User: What is the target, and where does the binder sit on it?

The target sequence is: MPLVKISMRDTNPAANRDAKKKLLDILHDALVEVFKIPDFDRSQRLEIYAPDDFELPSNKTPDAMLIEITAFPGRTTDTKKTLYRSIVDRIHAGFGIPSNDITIVIYEPGLECWGIRGGQIAAEVDMGFNLKV

The starting binder is: GDLEERFKELFRKLKEEFEDNEDAYEYLLELMYSFDDNYGGFDEEEFVEEFFEFVGLVLDLFEENGVDEELTREFRELMLEFFEIALREIRQ

Folding the sequences together gives this model.
């Protein structure tokens, strides 16, 4: 269920057409390995900005990224720490982007904040499988 | 249907099993919702592969949390019944 959004400038080495797939694979593979999600659970989007629309503090290079992950609550701090390190190391190795340029934020809204299964609140959905036969 | 009601009852018992580890229960729910939301789009080969991966993750979680063996057996049985029904529908 984790929802991924990656924000960067259009000049980022990961922003060209062929590089986007590699970046999305890095994020997905890290989530599968660390957050233990199924391989099919892949909900990711990119937000690519003109440089004037993505303002950066002076301690970041132009290749900085903001990675936002929205997931159900329940992963430990140690799991999150492992996830951050995995993502940062793989992006640095894959694109040469400095580790300090990569900011990761995890949002874990309570189950009442998830509208799923056709507009239902996740906290109130029955805990059985719906057979659609 | 009958299968849905049996899953609801099983999960009522599983919630009690996880009462001292709400985080693990929330992860279980995430796995269940993810599979339920996606399996309708799988072809036969994809469904078989992804179904067993998904079940493996849930069973690993049950083992890590010491879930009662009877509940684990009941989960396996219900998942196999679901598998047979869903696979038949995909083949149509």
């Amino acid at each position: 269920m984790p929802l991924v959004k990656i924000s960067m400038r259009d000049t980022n080495p990961a922003a060209n057409r062929d590089a986007k797939k590699k970046l999305l694979d890095i994020l997905h593979d890290a989530l599968v390995e660390v957050f233990k999600i199924p391989d099919f659970d892949r909900s990711q989007r990119l937000e690519i900005y003109a440089p004037d629309d993505f303002e950066l503090p002076s301690n970041k290079t132009p290749d900085a990224m903001l990675i936002e992950i929205t997931a159900f609550p329940g992963r430990t701090t140690d799991t999150k720490k492992t996830l951050y390190r995995s993502i940062v190391d793989r992006i640095h190795a894959g694109f040469g982007i400095p580790s300090n340029d990569i900011t990761i934020v995890i949002y874990e809204p309570g189950l009442e904040c998830w509208g799923i299964r056709g507009g239902q609140i996740a906290a109130e959905v029955d805990m059985g499988f719906n057979l659609k036969v | 249907g009958d299968l849905e009601e049996r899953f609801k009852e099983l999960f009522r018992k599983l919630k009690e099993e996880f009462e001292d580890n709400e985080d693990a229960y929330e992860y279980l729910l995430e796995l269940m919702y993810s599979f339920d939301d996606n399996y309708g789009g799988f072809d036969e080969e994809e469904f078989v592969e992804e179904f067993f991966e998904f079940v493996g993750l849930v069973l690993d979680l049950f083992e890590e949390n010491g879930v009662d063996e009877e509940l684990t057996r009941e989960f396996r049985e219900l998942m196999l019944e679901f598998f047979e029904i869903a696979l038949r529908e995909i083949r149509q």

Reply: The target is 4-oxalocrotonate tautomerase from an unclassified Spirochaetota bacterium, possibly one domain of it. Its site is mostly loops: M1, K36 to D41, F72 to R75, L111, I116, R117, and the tail from V125 to V133. The binder, a 92-residue minibinder, lays its second helix across them, flanked by its other helices. Every structure and binding effect described here is a computed prediction, not a measurement.

User: The starting binder is our template, and each round edits the best design so far. What do D23V, D36K and E53I do?

Reply: The modelled interaction is essentially unchanged, so the template stays. Binder V23 trades target G74 for P73 and L111. Binder K36 loses the salt bridge to target R117 and lies against F129 and N130, while I53 gives up a hydrogen bond to the target's D39 backbone. New nonpolar contacts may offset the lost polar ones.

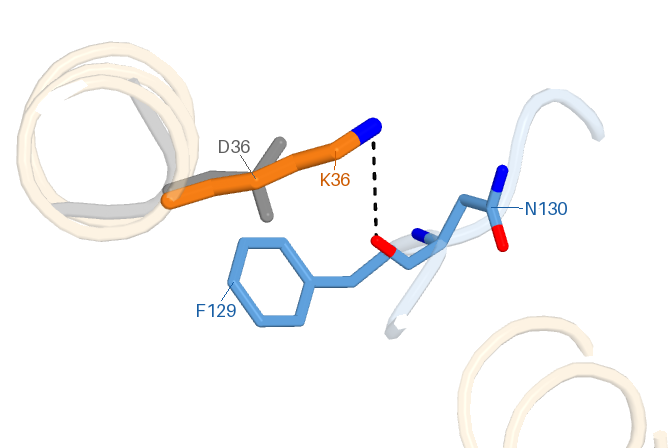
D36K beside target F129 and N130, with the old binder overlaid on the new pose, the old side chain gray, the new one orange and target residues blue. In every panel, a dashed line is a polar contact in that particular model; a bond that most other predictions lack is treated as absent in the text.

User: What about Y25L with L57K?

Reply: This is a predicted loss, and the pair is dropped. Binder Y25 has no stable target contact, whereas L57, in the third helix, rests against target K36 and P38. A lysine there could be repelled by target K36, but the edited binder cannot be placed reliably, so that is conjecture.

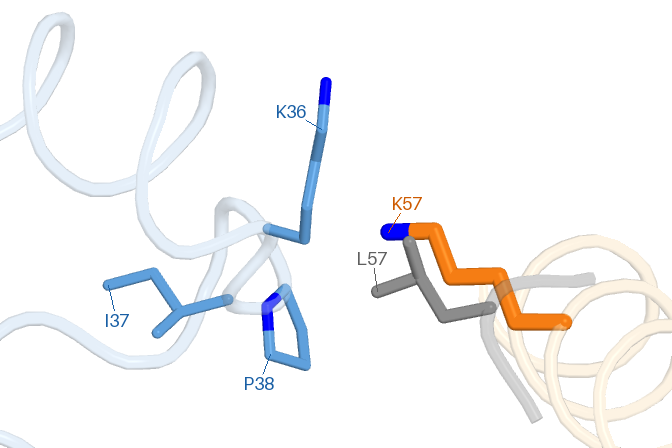
L57K with target K36, I37 and P38.

User: And Y27K with L29D?

Reply: The design scores below the template and is set aside. Binder Y27 hydrogen-bonds to the target's K36 backbone and touches R75, and L29 meets target M127. The new pose is too uncertain to read, though charges plausibly suit neither a neighboring arginine nor a greasy methionine.

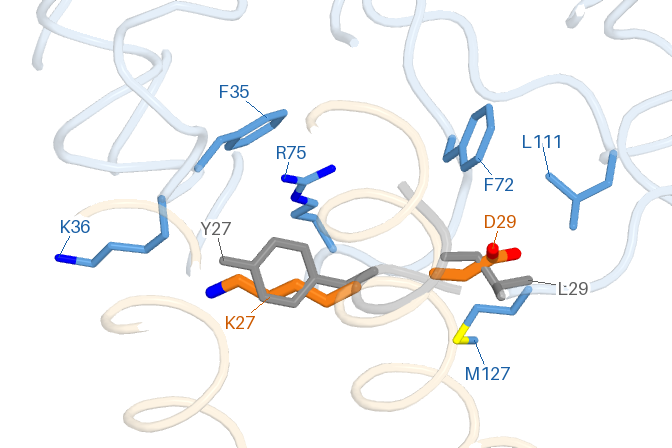
Y27K and L29D with target K36, R75 and M127 among the surrounding residues.

User: How do D36E, F42W and E50K fare?

Reply: They bring a predicted gain and all enter the template. The longer binder E36 keeps the salt bridge to target R117 and lies along F129, though a backbone hydrogen bond to N130 goes. Binder W42 and K50 retain contact with target F40, and replacing E50 removes a negative charge beside target D39. That relief may help, but no edit is isolated.

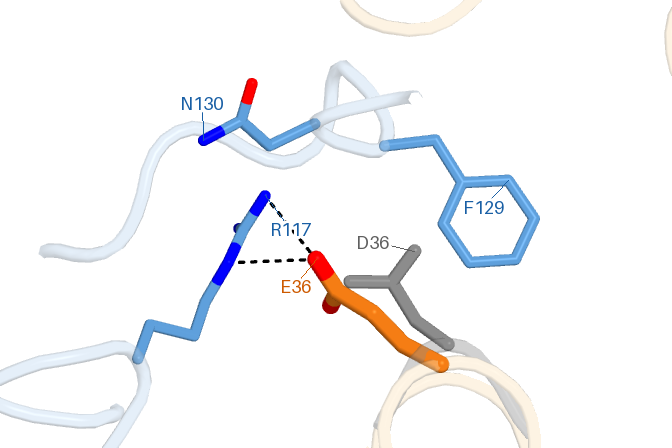
D36E with target R117, F129 and N130.

User: What happens with K8R and Y33L?

Reply: The calculation has no clear preference, so neither is kept. Binder R8, in the first helix, preserves the salt bridge to target D126. Binder L33 loses tyrosine's contact with target M1 and its hydrogen bond to the A122 backbone, yet still meets F72, I116, R117, V125 and M127. The hydroxyl looks dispensable.

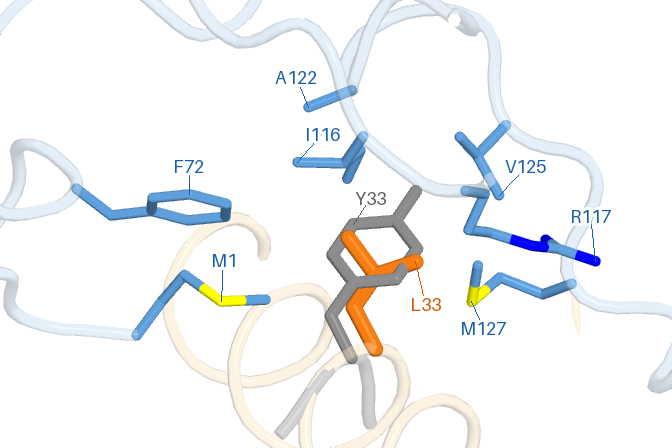
Y33L among target F72, I116, R117, A122, V125 and M127.

User: Suppose Y33L comes with S34A instead.

Reply: The modelled interface improves, and both edits carry forward. Binder L33 sits against target F72 and I116. Binder A34 still touches target D41 but loses serine's hydrogen bonds to it and to the M1 backbone, which binder E30 now bonds instead. The previous round hints that alanine, a good helix former, makes the difference, although it is not tested alone.

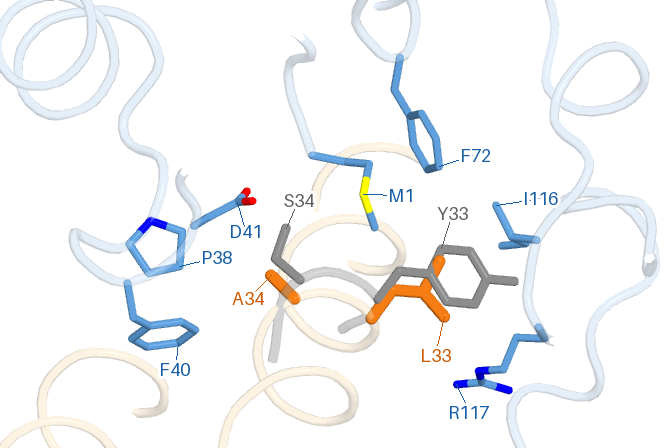
Y33L and S34A near target M1, D41, F72 and I116.

User: What comes of E36F and Y39F?

Reply: The result is level with the template, which stands. Binder F36 exchanges the salt bridge to target R117 for contact with F129, and F39 settles against target L131, which tyrosine only grazes. Binder M32 and F35 lose target F129, so nonpolar contact seems to be redistributed rather than added.

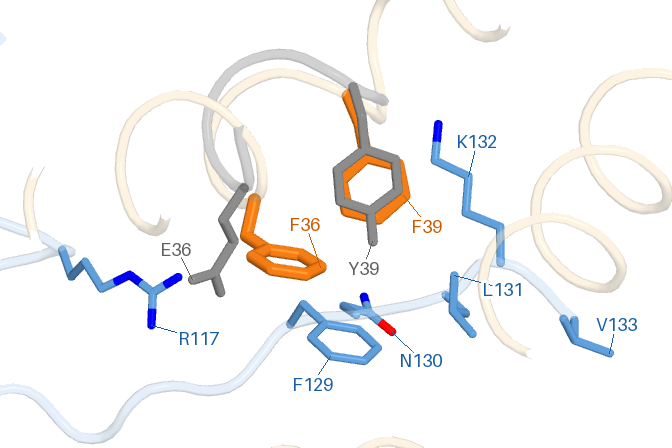
E36F and Y39F with target R117 and the tail from F129 to V133.

User: And E36A with Y39D?

Reply: There is no clear predicted gain or loss, and the pair is not kept. Binder A36 touches target R117 and F129 and hydrogen-bonds to R117 through its backbone, while binder D39 makes no lasting contact. Apparently neither the salt bridge nor the tyrosine ring is essential.

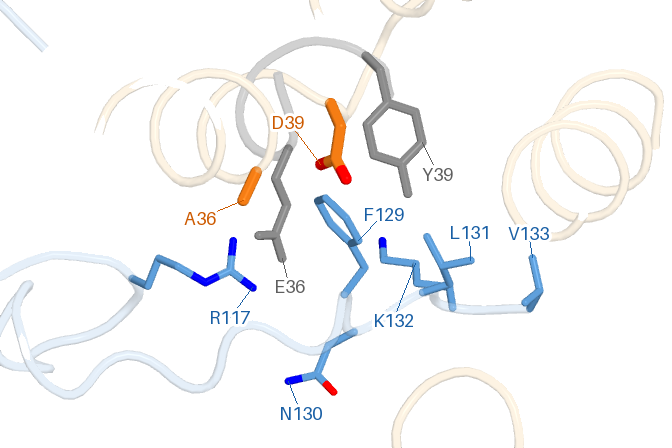
E36A and Y39D near target R117, F129, L131 and K132.

User: What do F35L and F82L do?

Reply: The modelled interaction holds steady, leaving the template as it is. Binder F35 lies against target F40 and F129, whereas leucine only brushes F40 and L131. In the fourth helix, binder L82 keeps target L131. The contacts do not explain why giving up the F35 ring costs so little.

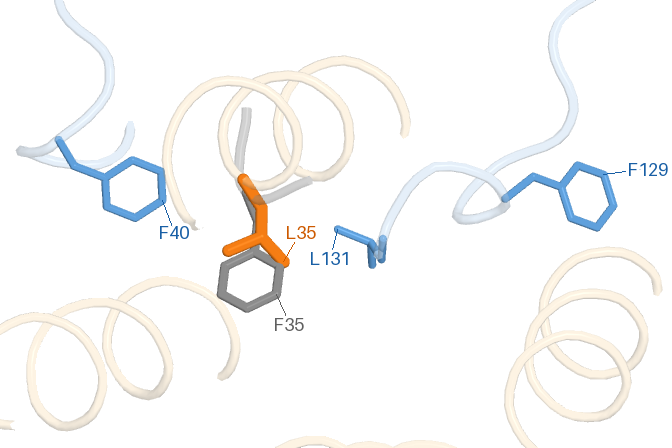
F35L with target F40, F129 and L131.

User: How about F7W and D37E?

Reply: They score about the same as the template and are left out. Binder W7 keeps target F129 but loses L131, so the larger ring finds no extra partner. Either acid at binder position 37 only skims target M1.

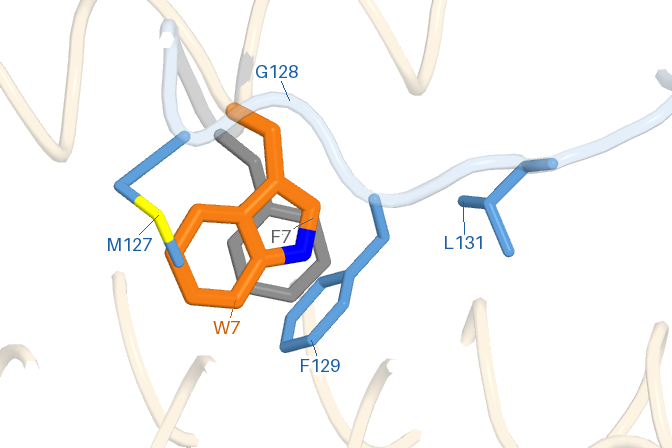
F7W beside target M127, G128, F129 and L131.

User: What is the effect of K50N and E53Q?

Reply: The modelled interaction gets stronger, and the template takes both edits. Binder N50 keeps target F40. Binder Q53 retains contact with target P38 and the hydrogen bond to the D39 backbone, and adds one to the D39 side chain. An amide can donate to a carboxylate that glutamate would repel, a likely benefit, though N50 may contribute.

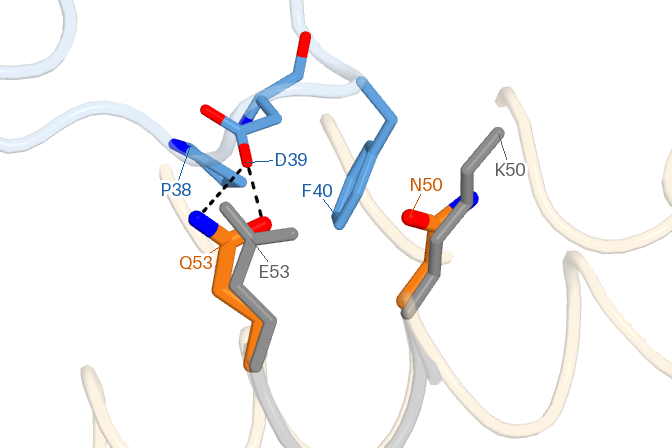
E53Q and K50N with target P38, D39 and F40.

User: And A34G with Q53R?

Reply: This is a large predicted loss, and both are discarded. Binder R53 forms a salt bridge with target D39 but loses P38 and glutamine's hydrogen bonds. Binder G34 hardly reaches target D41, and E30 loses its bond to the target's M1 backbone. Glycine may loosen the central helix, or arginine may fit poorly; the round cannot separate these.

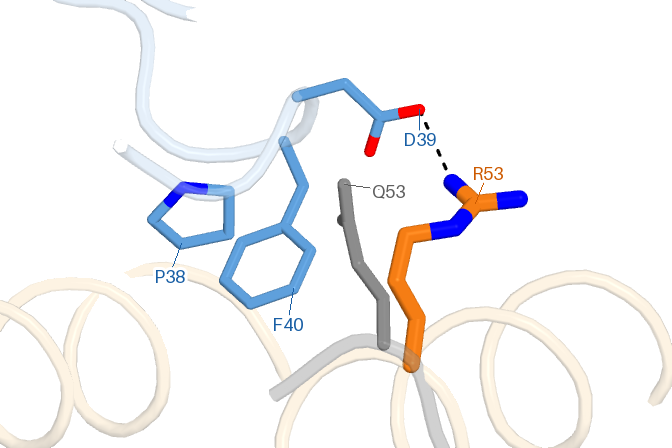
Q53R with target P38, D39 and F40.

User: What about D23G, M32F and E89Q?

Reply: The modelled interface neither improves nor deteriorates appreciably, so the template stays. Binder G23 largely withdraws from target G74, F32 meets target M127 and F129 just as methionine does, and Q89 hydrogen-bonds to the target's K132 backbone. The ring gains no new partner.

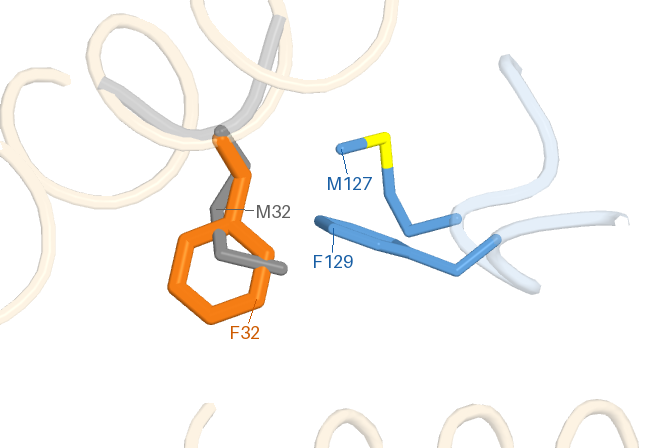
M32F against target M127 and F129.

User: How do K8R and E89R compare with the template?

Reply: They come out about even and are not adopted. Binder R8 reproduces lysine's contacts with target D126 and G128, salt bridge included. Binder R89 leans on target V133, which glutamate scarcely reaches, without evident benefit.

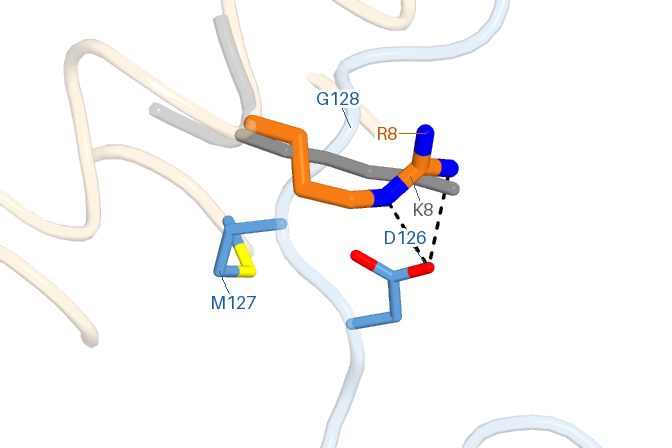
K8R with target D126, M127 and G128.

User: What happens with E36Q, G40A and E89T?

Reply: The prediction hardly moves, and none is kept. Binder Q36 replaces the salt bridge with hydrogen bonds to target R117 and the M127 backbone, while staying against F129. Binder position 40 remains without a stable partner, and T89 only grazes target V133. Again, position 36 seems to manage without a charge.

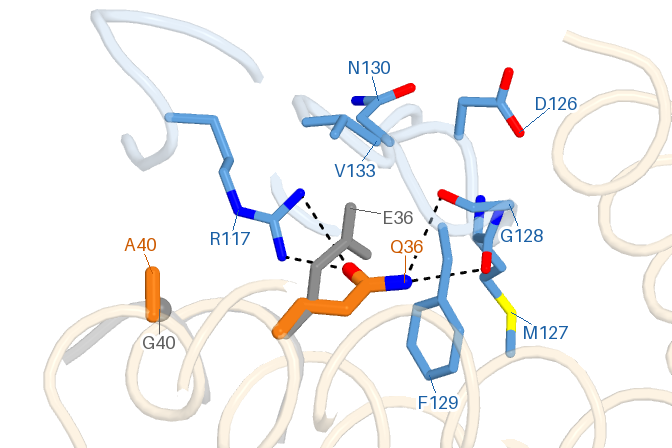
E36Q and G40A with target R117, M127, F129 and neighboring tail residues.

User: And E26D with L29F?

Reply: The pair is favored by the calculation and joins the template. Binder L29 meets only target M127, whereas F29 reaches F72, L111, A122, V125 and M127. The shorter binder D26 pulls back from target L111. The ring filling a hydrophobic hollow is the likeliest explanation, although the edits are only seen together.

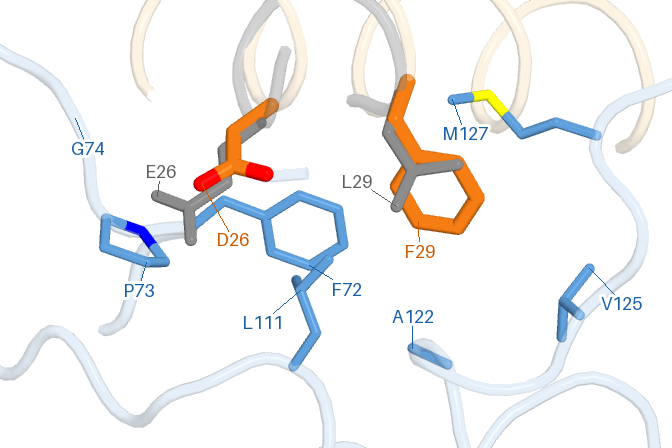
L29F and E26D with target F72, P73, L111, A122, V125 and M127.

User: What do D23G and D26N do?

Reply: The design scores above the template and replaces it. Binder G23 keeps only a faint touch on target P73 and G74. Binder N26 hydrogen-bonds to the target's P73 backbone, whose carbonyl can accept from an amide but not from a charged aspartate. Since D23G also appears in a neutral round, asparagine is the more plausible cause.

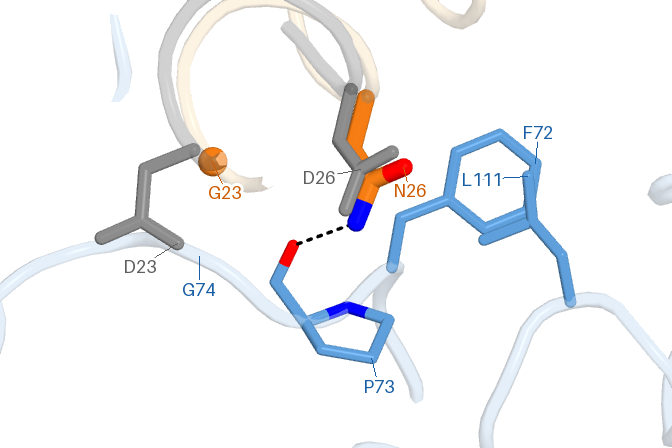
D26N and D23G by target F72, P73, G74 and L111.

User: How about K8R with M32I?

Reply: The modelled interaction stays much the same, and so does the template. Here binder K8 touches only target G128, while R8 adds a salt bridge to D126 and a hydrogen bond to N130. Binder I32 keeps target M127 and F129. The extra polar bonds may do little more than replace bonds to water.

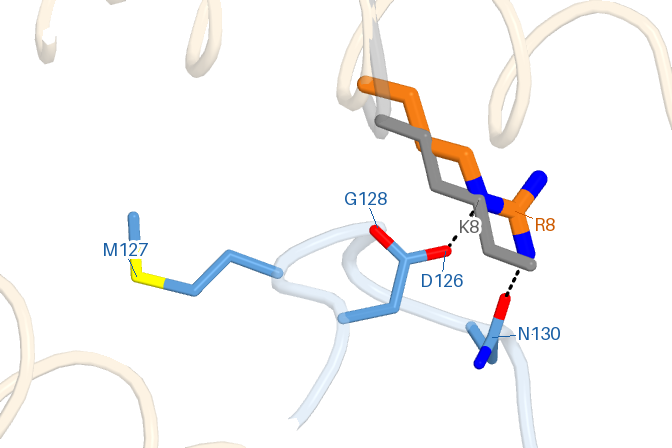
K8R with target D126, M127, G128 and N130.

User: And Y27Q with A86I?

Reply: They are neither favored nor disfavored, and are not carried forward. Binder Q27 touches target R75 but gives up tyrosine's contact and backbone hydrogen bond with target K36. Binder I86 finds no stable partner, where alanine brushes target V133. The contacts leave it unclear why these losses are tolerated.

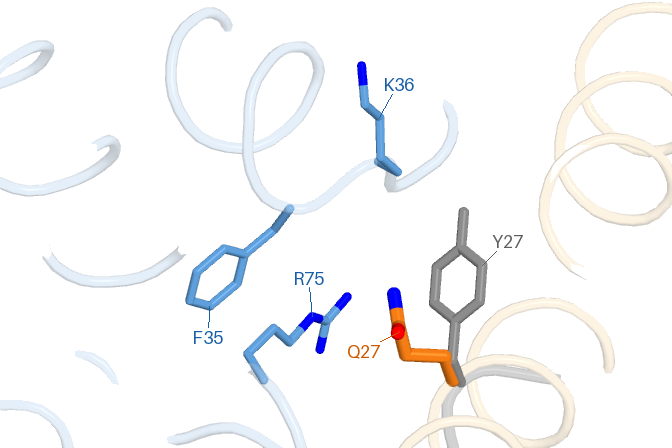
Y27Q with target F35, K36 and R75.

User: Which design is best overall?

Reply: It is the template made by D23G and D26N. It scores far above the start, with a confidently predicted interface, and carries D23G, E26N, L29F, Y33L, S34A, D36E, F42W, E50N and E53Q.

Its sequence is: GDLEERFKELFRKLKEEFEDNEGAYNYLFELMLAFEDNYGGWDEEEFVENFFQFVGLVLDLFEENGVDEELTREFRELMLEFFEIALREIRQ

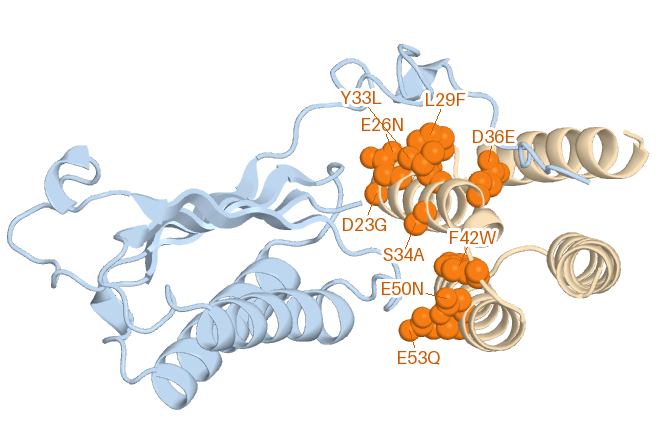
The final complex, with the target pale blue, the binder pale orange and side chains that differ from the start as orange spheres.

User: So what does this target want from a binder?

Reply: The predictions favor a nonpolar central helix edged with neutral hydrogen-bond donors, though the credit is inferred from grouped edits. At the center, they favor an aromatic ring at binder position 29, between target F72, L111, V125 and M127, with leucine at 33 against F72 and I116 and alanine at 34 beside D41. Binder F7, M32, F35 and F82 cover the target's M127 to L131 stretch and tolerate the other hydrophobic residues tried. Binder E30 pairs with target R75 but is never varied.

At the edges, the calculation prefers amides: binder N26 for the target's P73 backbone, Q53 for D39, and N50 beside F40. Binder positions 8, 36, 39 and 89 accept the substitutions tried, and extra polar bonds there bring no clear predicted gain.

The predictions argue against acids at binder positions 50 and 53, facing target D39. They also disfavor the pairs that put charges at 27 and 29 or lysine at 57, and above all glycine at 34 combined with arginine at 53.